The starting design is a 71-residue minibinder that lies along a strand of its target, thiamine diphosphokinase from a Marinimicrobia bacterium. All structures and binding effects described here are predicted by computation, not measured in a laboratory.

Target sequence: MKSLFKSPIVILVNGLFPTSPAPLEILENAGTVICTDGAINKLEKLDLIPHIIIGDLDSKDIHIEFKGLIVRDTNQYNTDLEKALGWAVMNNVKRLTILGATGLREDMTLANHYILFDYYDKIEIKMITDYHTISCHKGKQSFHSSPGKNISLFVKDYDTTVSTINLKYSLNKSLLDPSSRAISNESLTDNFEVDSSGPILVFKDHLES

Starting design: MEPIEANRKDISIYNIEIDPNPPDGPVVYANPFRKDGSFIEEVRLEGKFKSFDEIKEAAEKAIDEVEARLS

The binder's first strand pairs with the target through backbone hydrogen bonds, from binder Ile16 and Ile18 to target Gly68, Ile70 and Arg72. Binder Pro3, Glu5 and Ile13 gather around target Lys67, in the loop preceding the target's strand, while binder Phe33 and Phe39 rest against target His63. At the other end of the pairing, binder Pro20 and Asn21 meet target Asp73. This design is the first running best.

## Trial 1: I13V

Q: Is I13V predicted to strengthen or weaken binding to the target?

A: Neither; predicted binding stays about the same. Ile13, on the binder's first strand, lies against target Glu65 and Lys67, whereas the smaller valine only grazes Lys67. Binder Glu5 loses its salt bridge to that lysine, but binder Asn15 and Phe33 gain contact with it, which may compensate. The running best is unchanged.

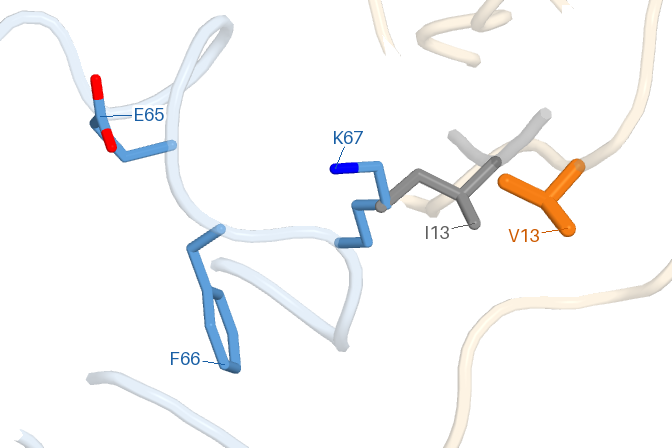
I13V near target Glu65, Phe66 and Lys67, with the old side chain gray, the new one orange and target residues blue. Here and below, any dashes link polar atoms that lie close in one sampled model; only those that persist from model to model count as bonds in the text.

## Trial 2: N31D

Q: Is N31D likely to make the binder stickier toward the target?

A: No, it is expected to be less sticky. Asn31, on the binder's second strand, only brushes target His63, yet the aspartate variant cannot be placed on the target with confidence. So faint a contact does not explain the result, though the added charge may be poorly tolerated. Asn31 stays.

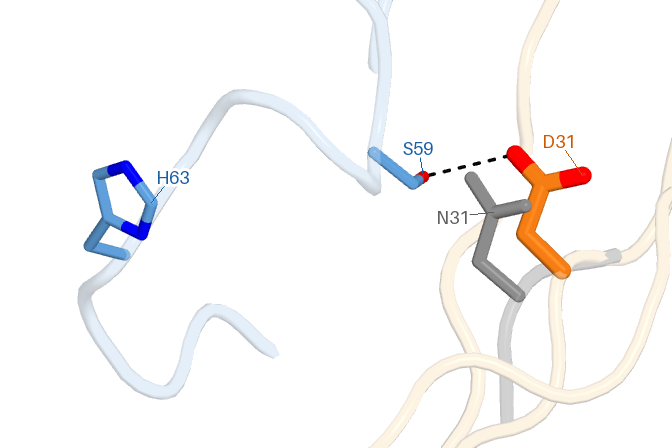
N31D with target Ser59 and His63.

## Trial 3: S12G

Q: Tighter or looser predicted binding after S12G?

A: Neither, really. Ser12, on the binder's first strand, hardly reaches target Glu65, and glycine makes no lasting target contact. The serine apparently contributes little to the interface, and the mutation is not carried forward.

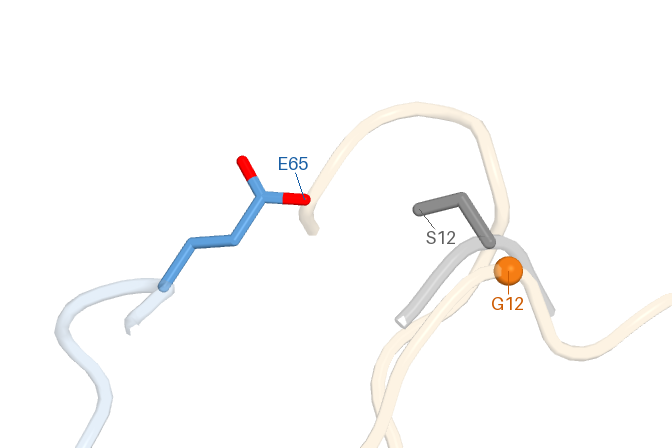
S12G beside target Glu65.

## Trial 4: M1Y

Q: Is the M1Y variant predicted to bind more strongly or more weakly?

A: Predicted binding is about the same. Met1, at the binder's N-terminus, rests on target Leu4, Gly68 and Leu69. Tyrosine keeps these contacts and adds hydrogen bonds to the backbone of Leu4 and Gly68. Bonds at a chain end may gain little over bonds to water. Met1 stays.

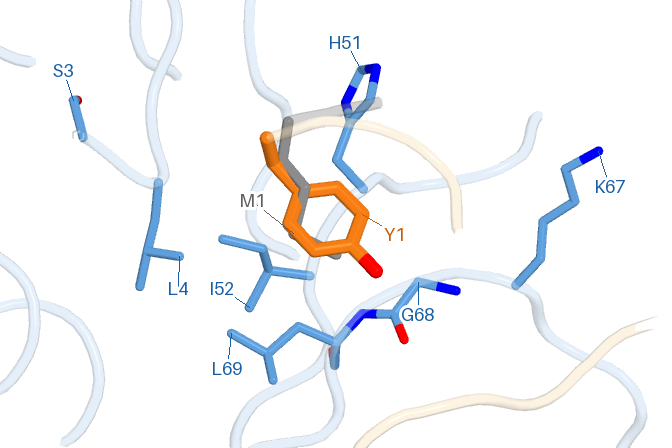
M1Y among target Leu4, Gly68, Leu69 and their neighbors.

## Trial 5: P3W

Q: Is P3W expected to make the binder stickier?

A: No, likely less sticky. Pro3, in the binder's opening loop, sits against target Lys67; with tryptophan, no reliable bound arrangement emerges. Proline is compact and restricts the backbone, so a bulky replacement may crowd the site or loosen the loop. Pro3 is retained.

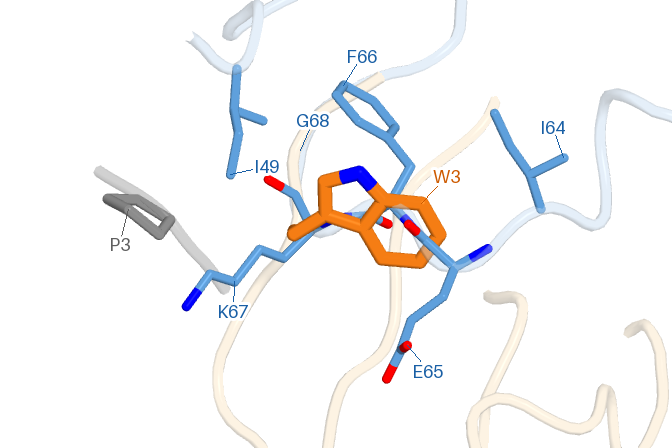
P3W laid onto the earlier design's pose, near target Phe66, Lys67 and Gly68.

## Trial 6: I13M

Q: Does I13M give tighter or looser modelled binding?

A: Neither, really. Binder Ile13 touches target Glu65 and Lys67, while methionine touches Phe66 and Lys67. The flexible nonpolar chain seems to trade one contact for another of similar worth, and the starting design remains the running best.

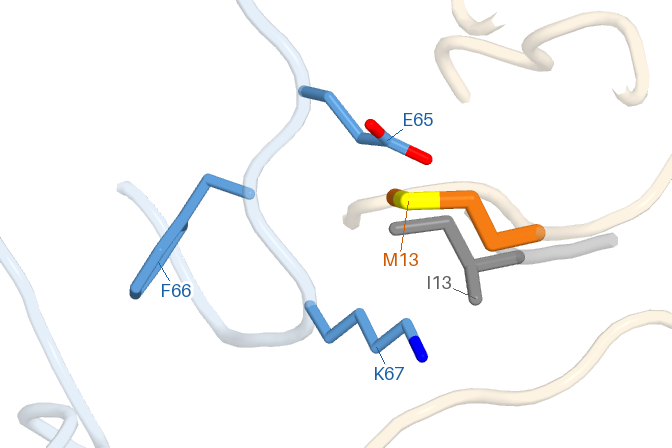
I13M with target Glu65, Phe66 and Lys67.

## Trial 7: I4L

Q: Is I4L predicted to strengthen or weaken binding?

A: It is predicted to strengthen it. Ile4, in the binder's opening loop, only skims target Lys67 and Gly68. Leucine settles against both, and its backbone forms a hydrogen bond with that of Lys67. Leucine branches farther from the backbone than isoleucine, which may let the loop approach more closely. I4L joins the running best.

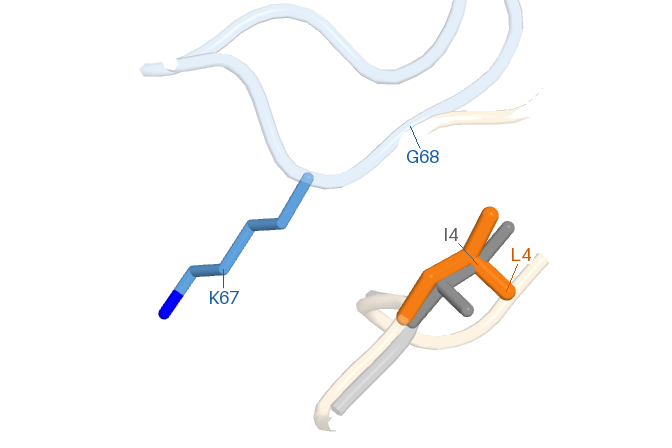
I4L beside target Lys67 and Gly68.

## Trial 8: F33V

Q: Is the binder likely to be stickier with F33V?

A: No, it is predicted to be less sticky. Phe33, on the binder's second strand, spans target His63, Ile64 and Glu65, but valine reaches only Ile64. Other contacts go too, including binder Phe39 with target His63 and binder Glu17 with target Ile62. Valine is probably too small to support this patch, and Phe33 stays.

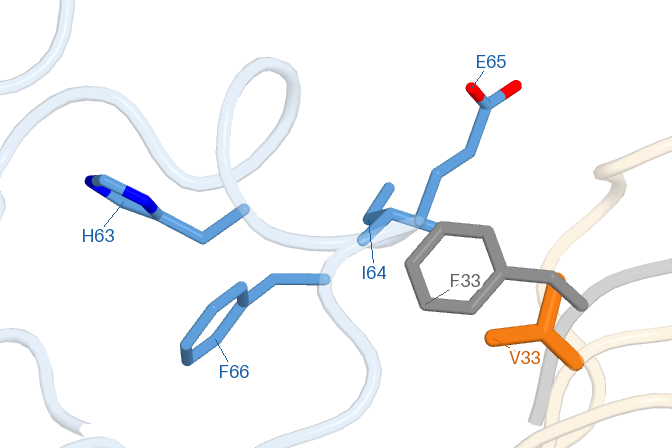
F33V with target His63, Ile64, Glu65 and Phe66.

## Trial 9: E17D

Q: Tighter or looser binding after E17D?

A: Looser, by prediction. Glu17, on the binder's first strand, lies against target Ile62 and Ile70. The shorter aspartate keeps Ile70 and forms a salt bridge with target Arg72, but loses Ile62. This suggests that glutamate's reach is worth more here than the charge pair. Glu17 is kept.

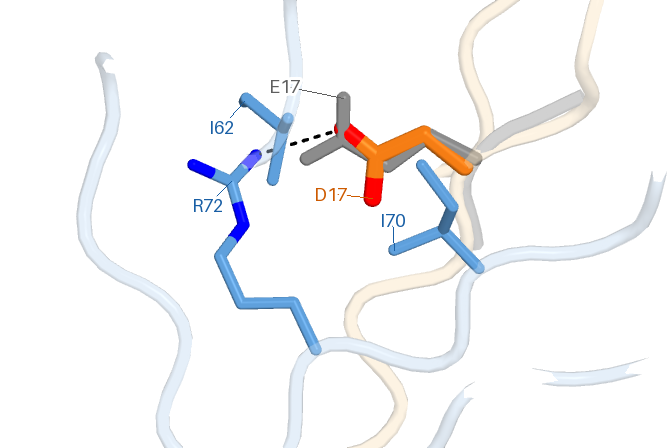
E17D among target Ile62, Ile70 and Arg72.

## Trial 10: N15G

Q: Is N15G predicted to strengthen or weaken the interaction?

A: It is predicted to weaken it greatly. Asn15, on the binder's first strand, hydrogen-bonds to the backbone of target Ile64 and Phe66 and nestles against Phe66 and Ile70. The glycine variant has no dependable placement on the target. Removing the amide probably costs an anchor, and glycine may also destabilize the strand. Asn15 stays.

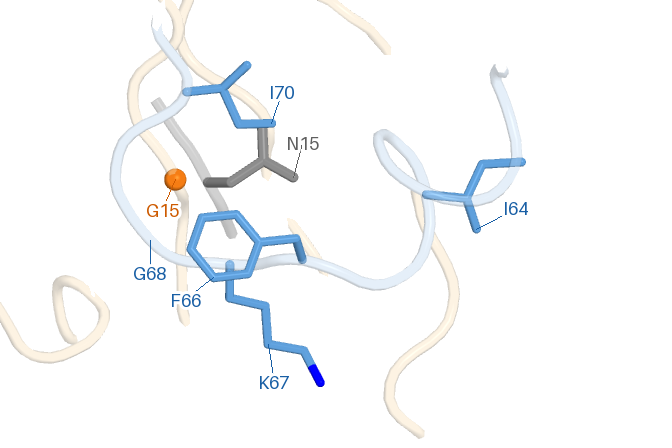
N15G near target Ile64, Phe66 and Ile70.

## Trial 11: I13F

Q: Is I13F likely to make the binder stickier toward the target?

A: Yes, it is predicted to be far stickier. Binder Phe13 meets the same target residues as isoleucine, Glu65 and Lys67, but its broad ring may cover their hydrocarbon stems more fully. Binder Glu5 also comes to rest on target Lys67, and binder Glu17 gains a salt bridge with target Arg72. The running best becomes I4L+I13F.

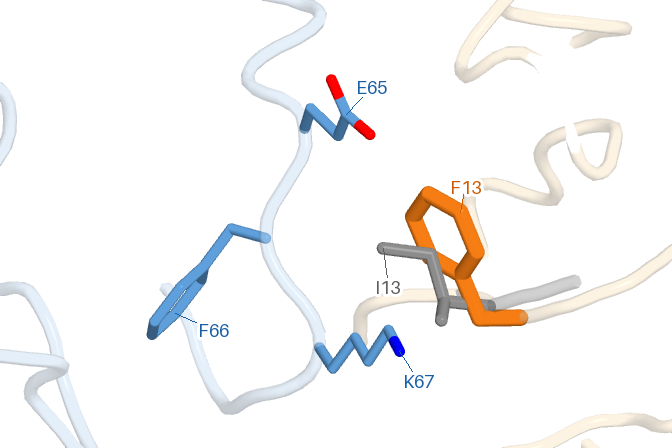
I13F beside target Glu65, Phe66 and Lys67.

## Trial 12: D53E

Q: Is computed binding tighter or looser with D53E?

A: Neither, really. Asp53, on the binder's helix, hydrogen-bonds to target Ser3, and glutamate does likewise. With charge and bond preserved, the extra length seems to add nothing. Asp53 remains.

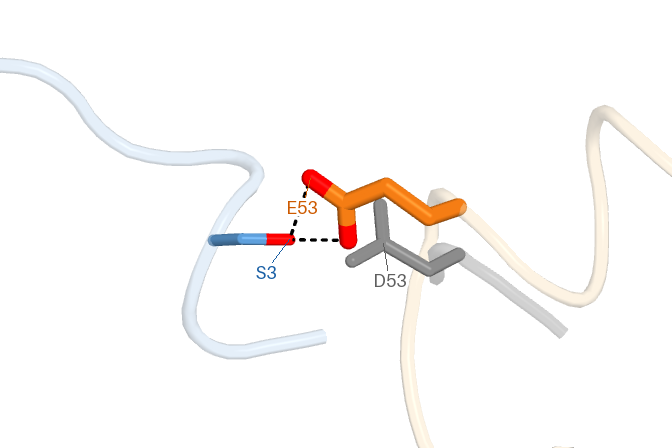
D53E next to target Ser3.

## Trial 13: F13E

Q: Is the F13E variant predicted to gain or lose binding strength?

A: It is predicted to lose a great deal. Binder Phe13 covers target Glu65 and Lys67, while glutamate touches only Lys67. Binder Glu5 also loses its contact and salt bridge with that lysine. The missing ring is a plausible cause, perhaps compounded by repulsion from target Glu65. Phe13 stays.

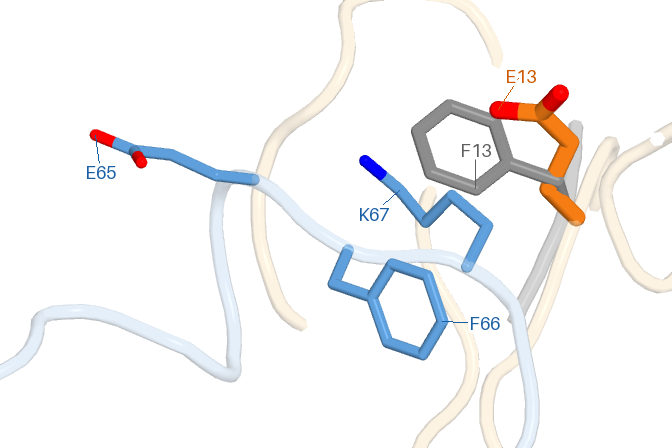
F13E with target Glu65, Phe66 and Lys67.

## Trial 14: E5D

Q: Is E5D expected to make the binder stickier?

A: No, likely unchanged. In the binder's opening loop, both Glu5 and aspartate lean on target Lys67 and form a salt bridge with it, so either acid seems to serve. Binder Pro20 loses touch with target Asp73, and binder Phe33 with target His63 and Ile64, at no evident cost. The running best keeps Glu5.

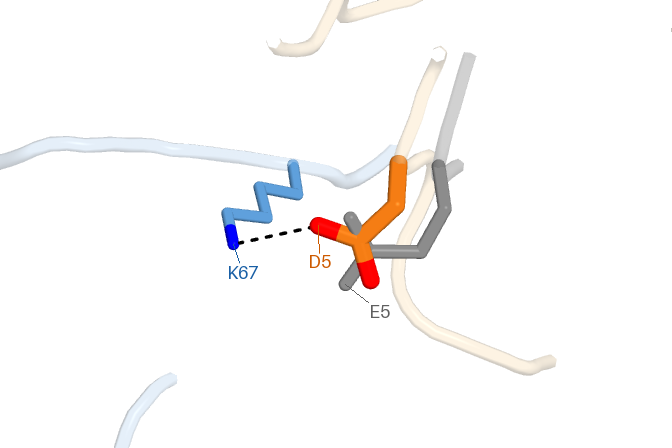
E5D beside target Lys67.

## Trial 15: F33W

Q: Tighter or looser predicted binding after F33W?

A: Much looser. Like binder Phe33, tryptophan contacts target His63, Ile64 and Glu65. The losses lie elsewhere: binder Leu4 and Glu5 no longer press against target Lys67, and Leu4 gives up its backbone hydrogen bond there. The larger ring may shift the binder enough to disturb its opening loop. Phe33 is retained.

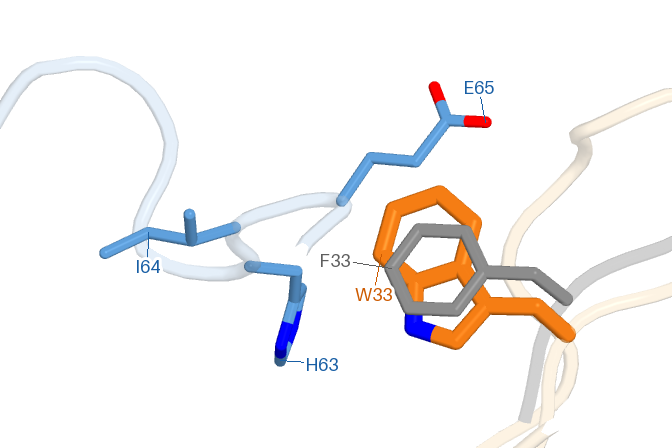
F33W near target His63, Ile64 and Glu65.

## Trial 16: P20L

Q: Is P20L predicted to strengthen or weaken binding?

A: It is predicted to strengthen it. Pro20, in the loop after the binder's first strand, touches target Val71 and Asp73. Leucine keeps both and adds a backbone hydrogen bond with target Arg72, probably using the amide hydrogen that proline lacks. Binder Asn21 and Met1 also gain hydrogen bonds, to target Thr74 and Leu4 respectively. P20L is carried forward.

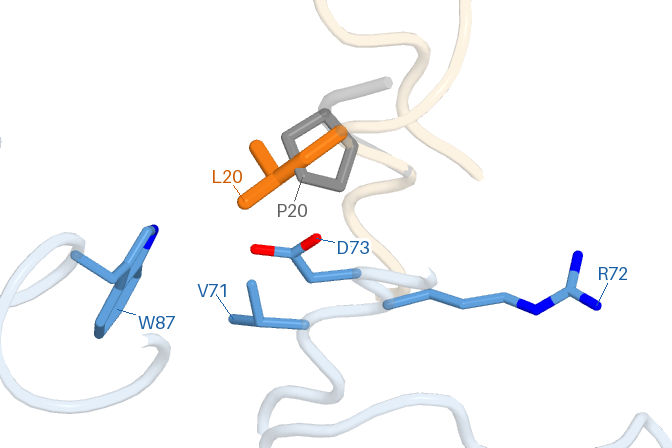
P20L with target Val71, Arg72, Asp73 and Trp87.

## Trial 17: I18K

Q: Is I18K likely to give a stickier binder?

A: No, the prediction is a less sticky one. Ile18, on the binder's first strand, rests on target Leu69. Lysine preserves the backbone hydrogen bonds to target Ile70 and Arg72 but loses that nonpolar contact, suggesting that side-chain packing matters alongside strand pairing. Ile18 stays.

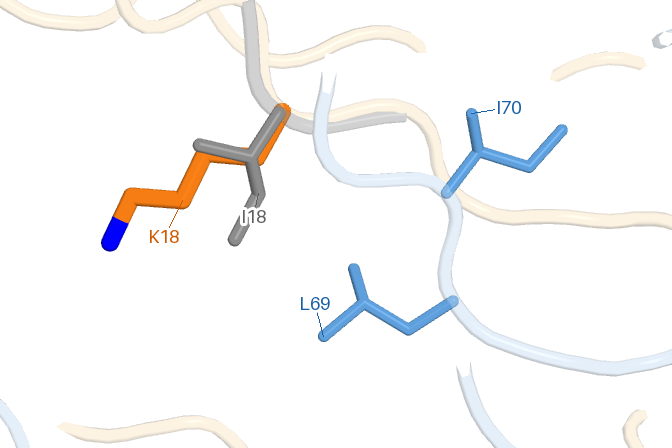
I18K beside target Leu69 and Ile70.

## Trial 18: F13V

Q: Is modelled binding tighter or looser after F13V?

A: Far looser. Valine touches target Glu65 and Lys67, as binder Phe13 does, though binder Met1 loses its backbone hydrogen bond with target Leu4. The contacts alone hardly explain so large a drop; valine presumably offers much less surface than the ring. The running best keeps Phe13.

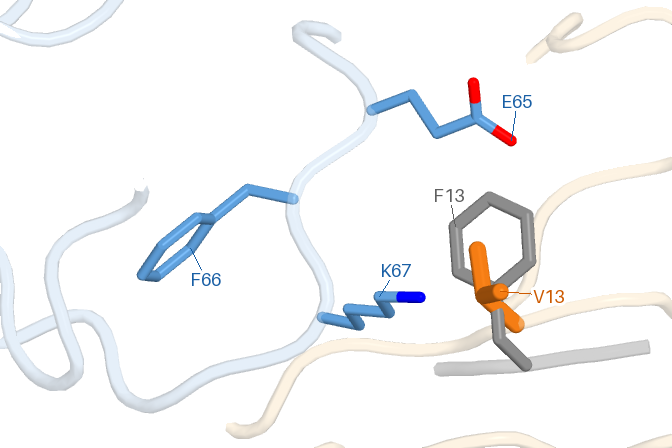
F13V near target Glu65, Phe66 and Lys67.

## The design and its target

The overall best is I4L+I13F+P20L. It is predicted to bind far better than the starting design, and its interface is modelled with confidence.

Final design: MEPLEANRKDISFYNIEIDLNPPDGPVVYANPFRKDGSFIEEVRLEGKFKSFDEIKEAAEKAIDEVEARLS

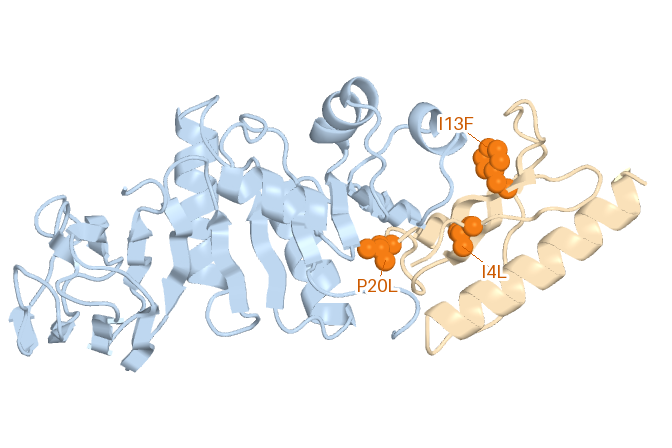
The whole final complex, with the target pale blue, the binder pale orange and the side chains of I4L+I13F+P20L as orange spheres.

The predictions favor a binder that pairs its backbone with the target from Gly68 to Arg72, using binder positions 16, 18 and 20. Leucine is preferred to proline at 20, apparently because it extends the pairing. Along this stretch, the binder does better with an asparagine amide at 15 to bond to the target backbone, full-length glutamate at 17, and nonpolar isoleucine at 18 against target Leu69.

Around target Lys67, the predictions favor phenylalanine at binder position 13, supported by proline at 3, leucine at 4 and either acid at 5. Near target His63 and Ile64, binder position 33 also prefers phenylalanine, with valine seemingly too small and tryptophan too large.

The changes to avoid in the binder, by prediction, are loss of the ring at 13, valine or tryptophan at 33, glycine at 15, tryptophan at 3, aspartate at 17 or 31, and lysine at 18. The mutations tried at binder positions 1, 12 and 53 make little predicted difference, even when they add hydrogen bonds.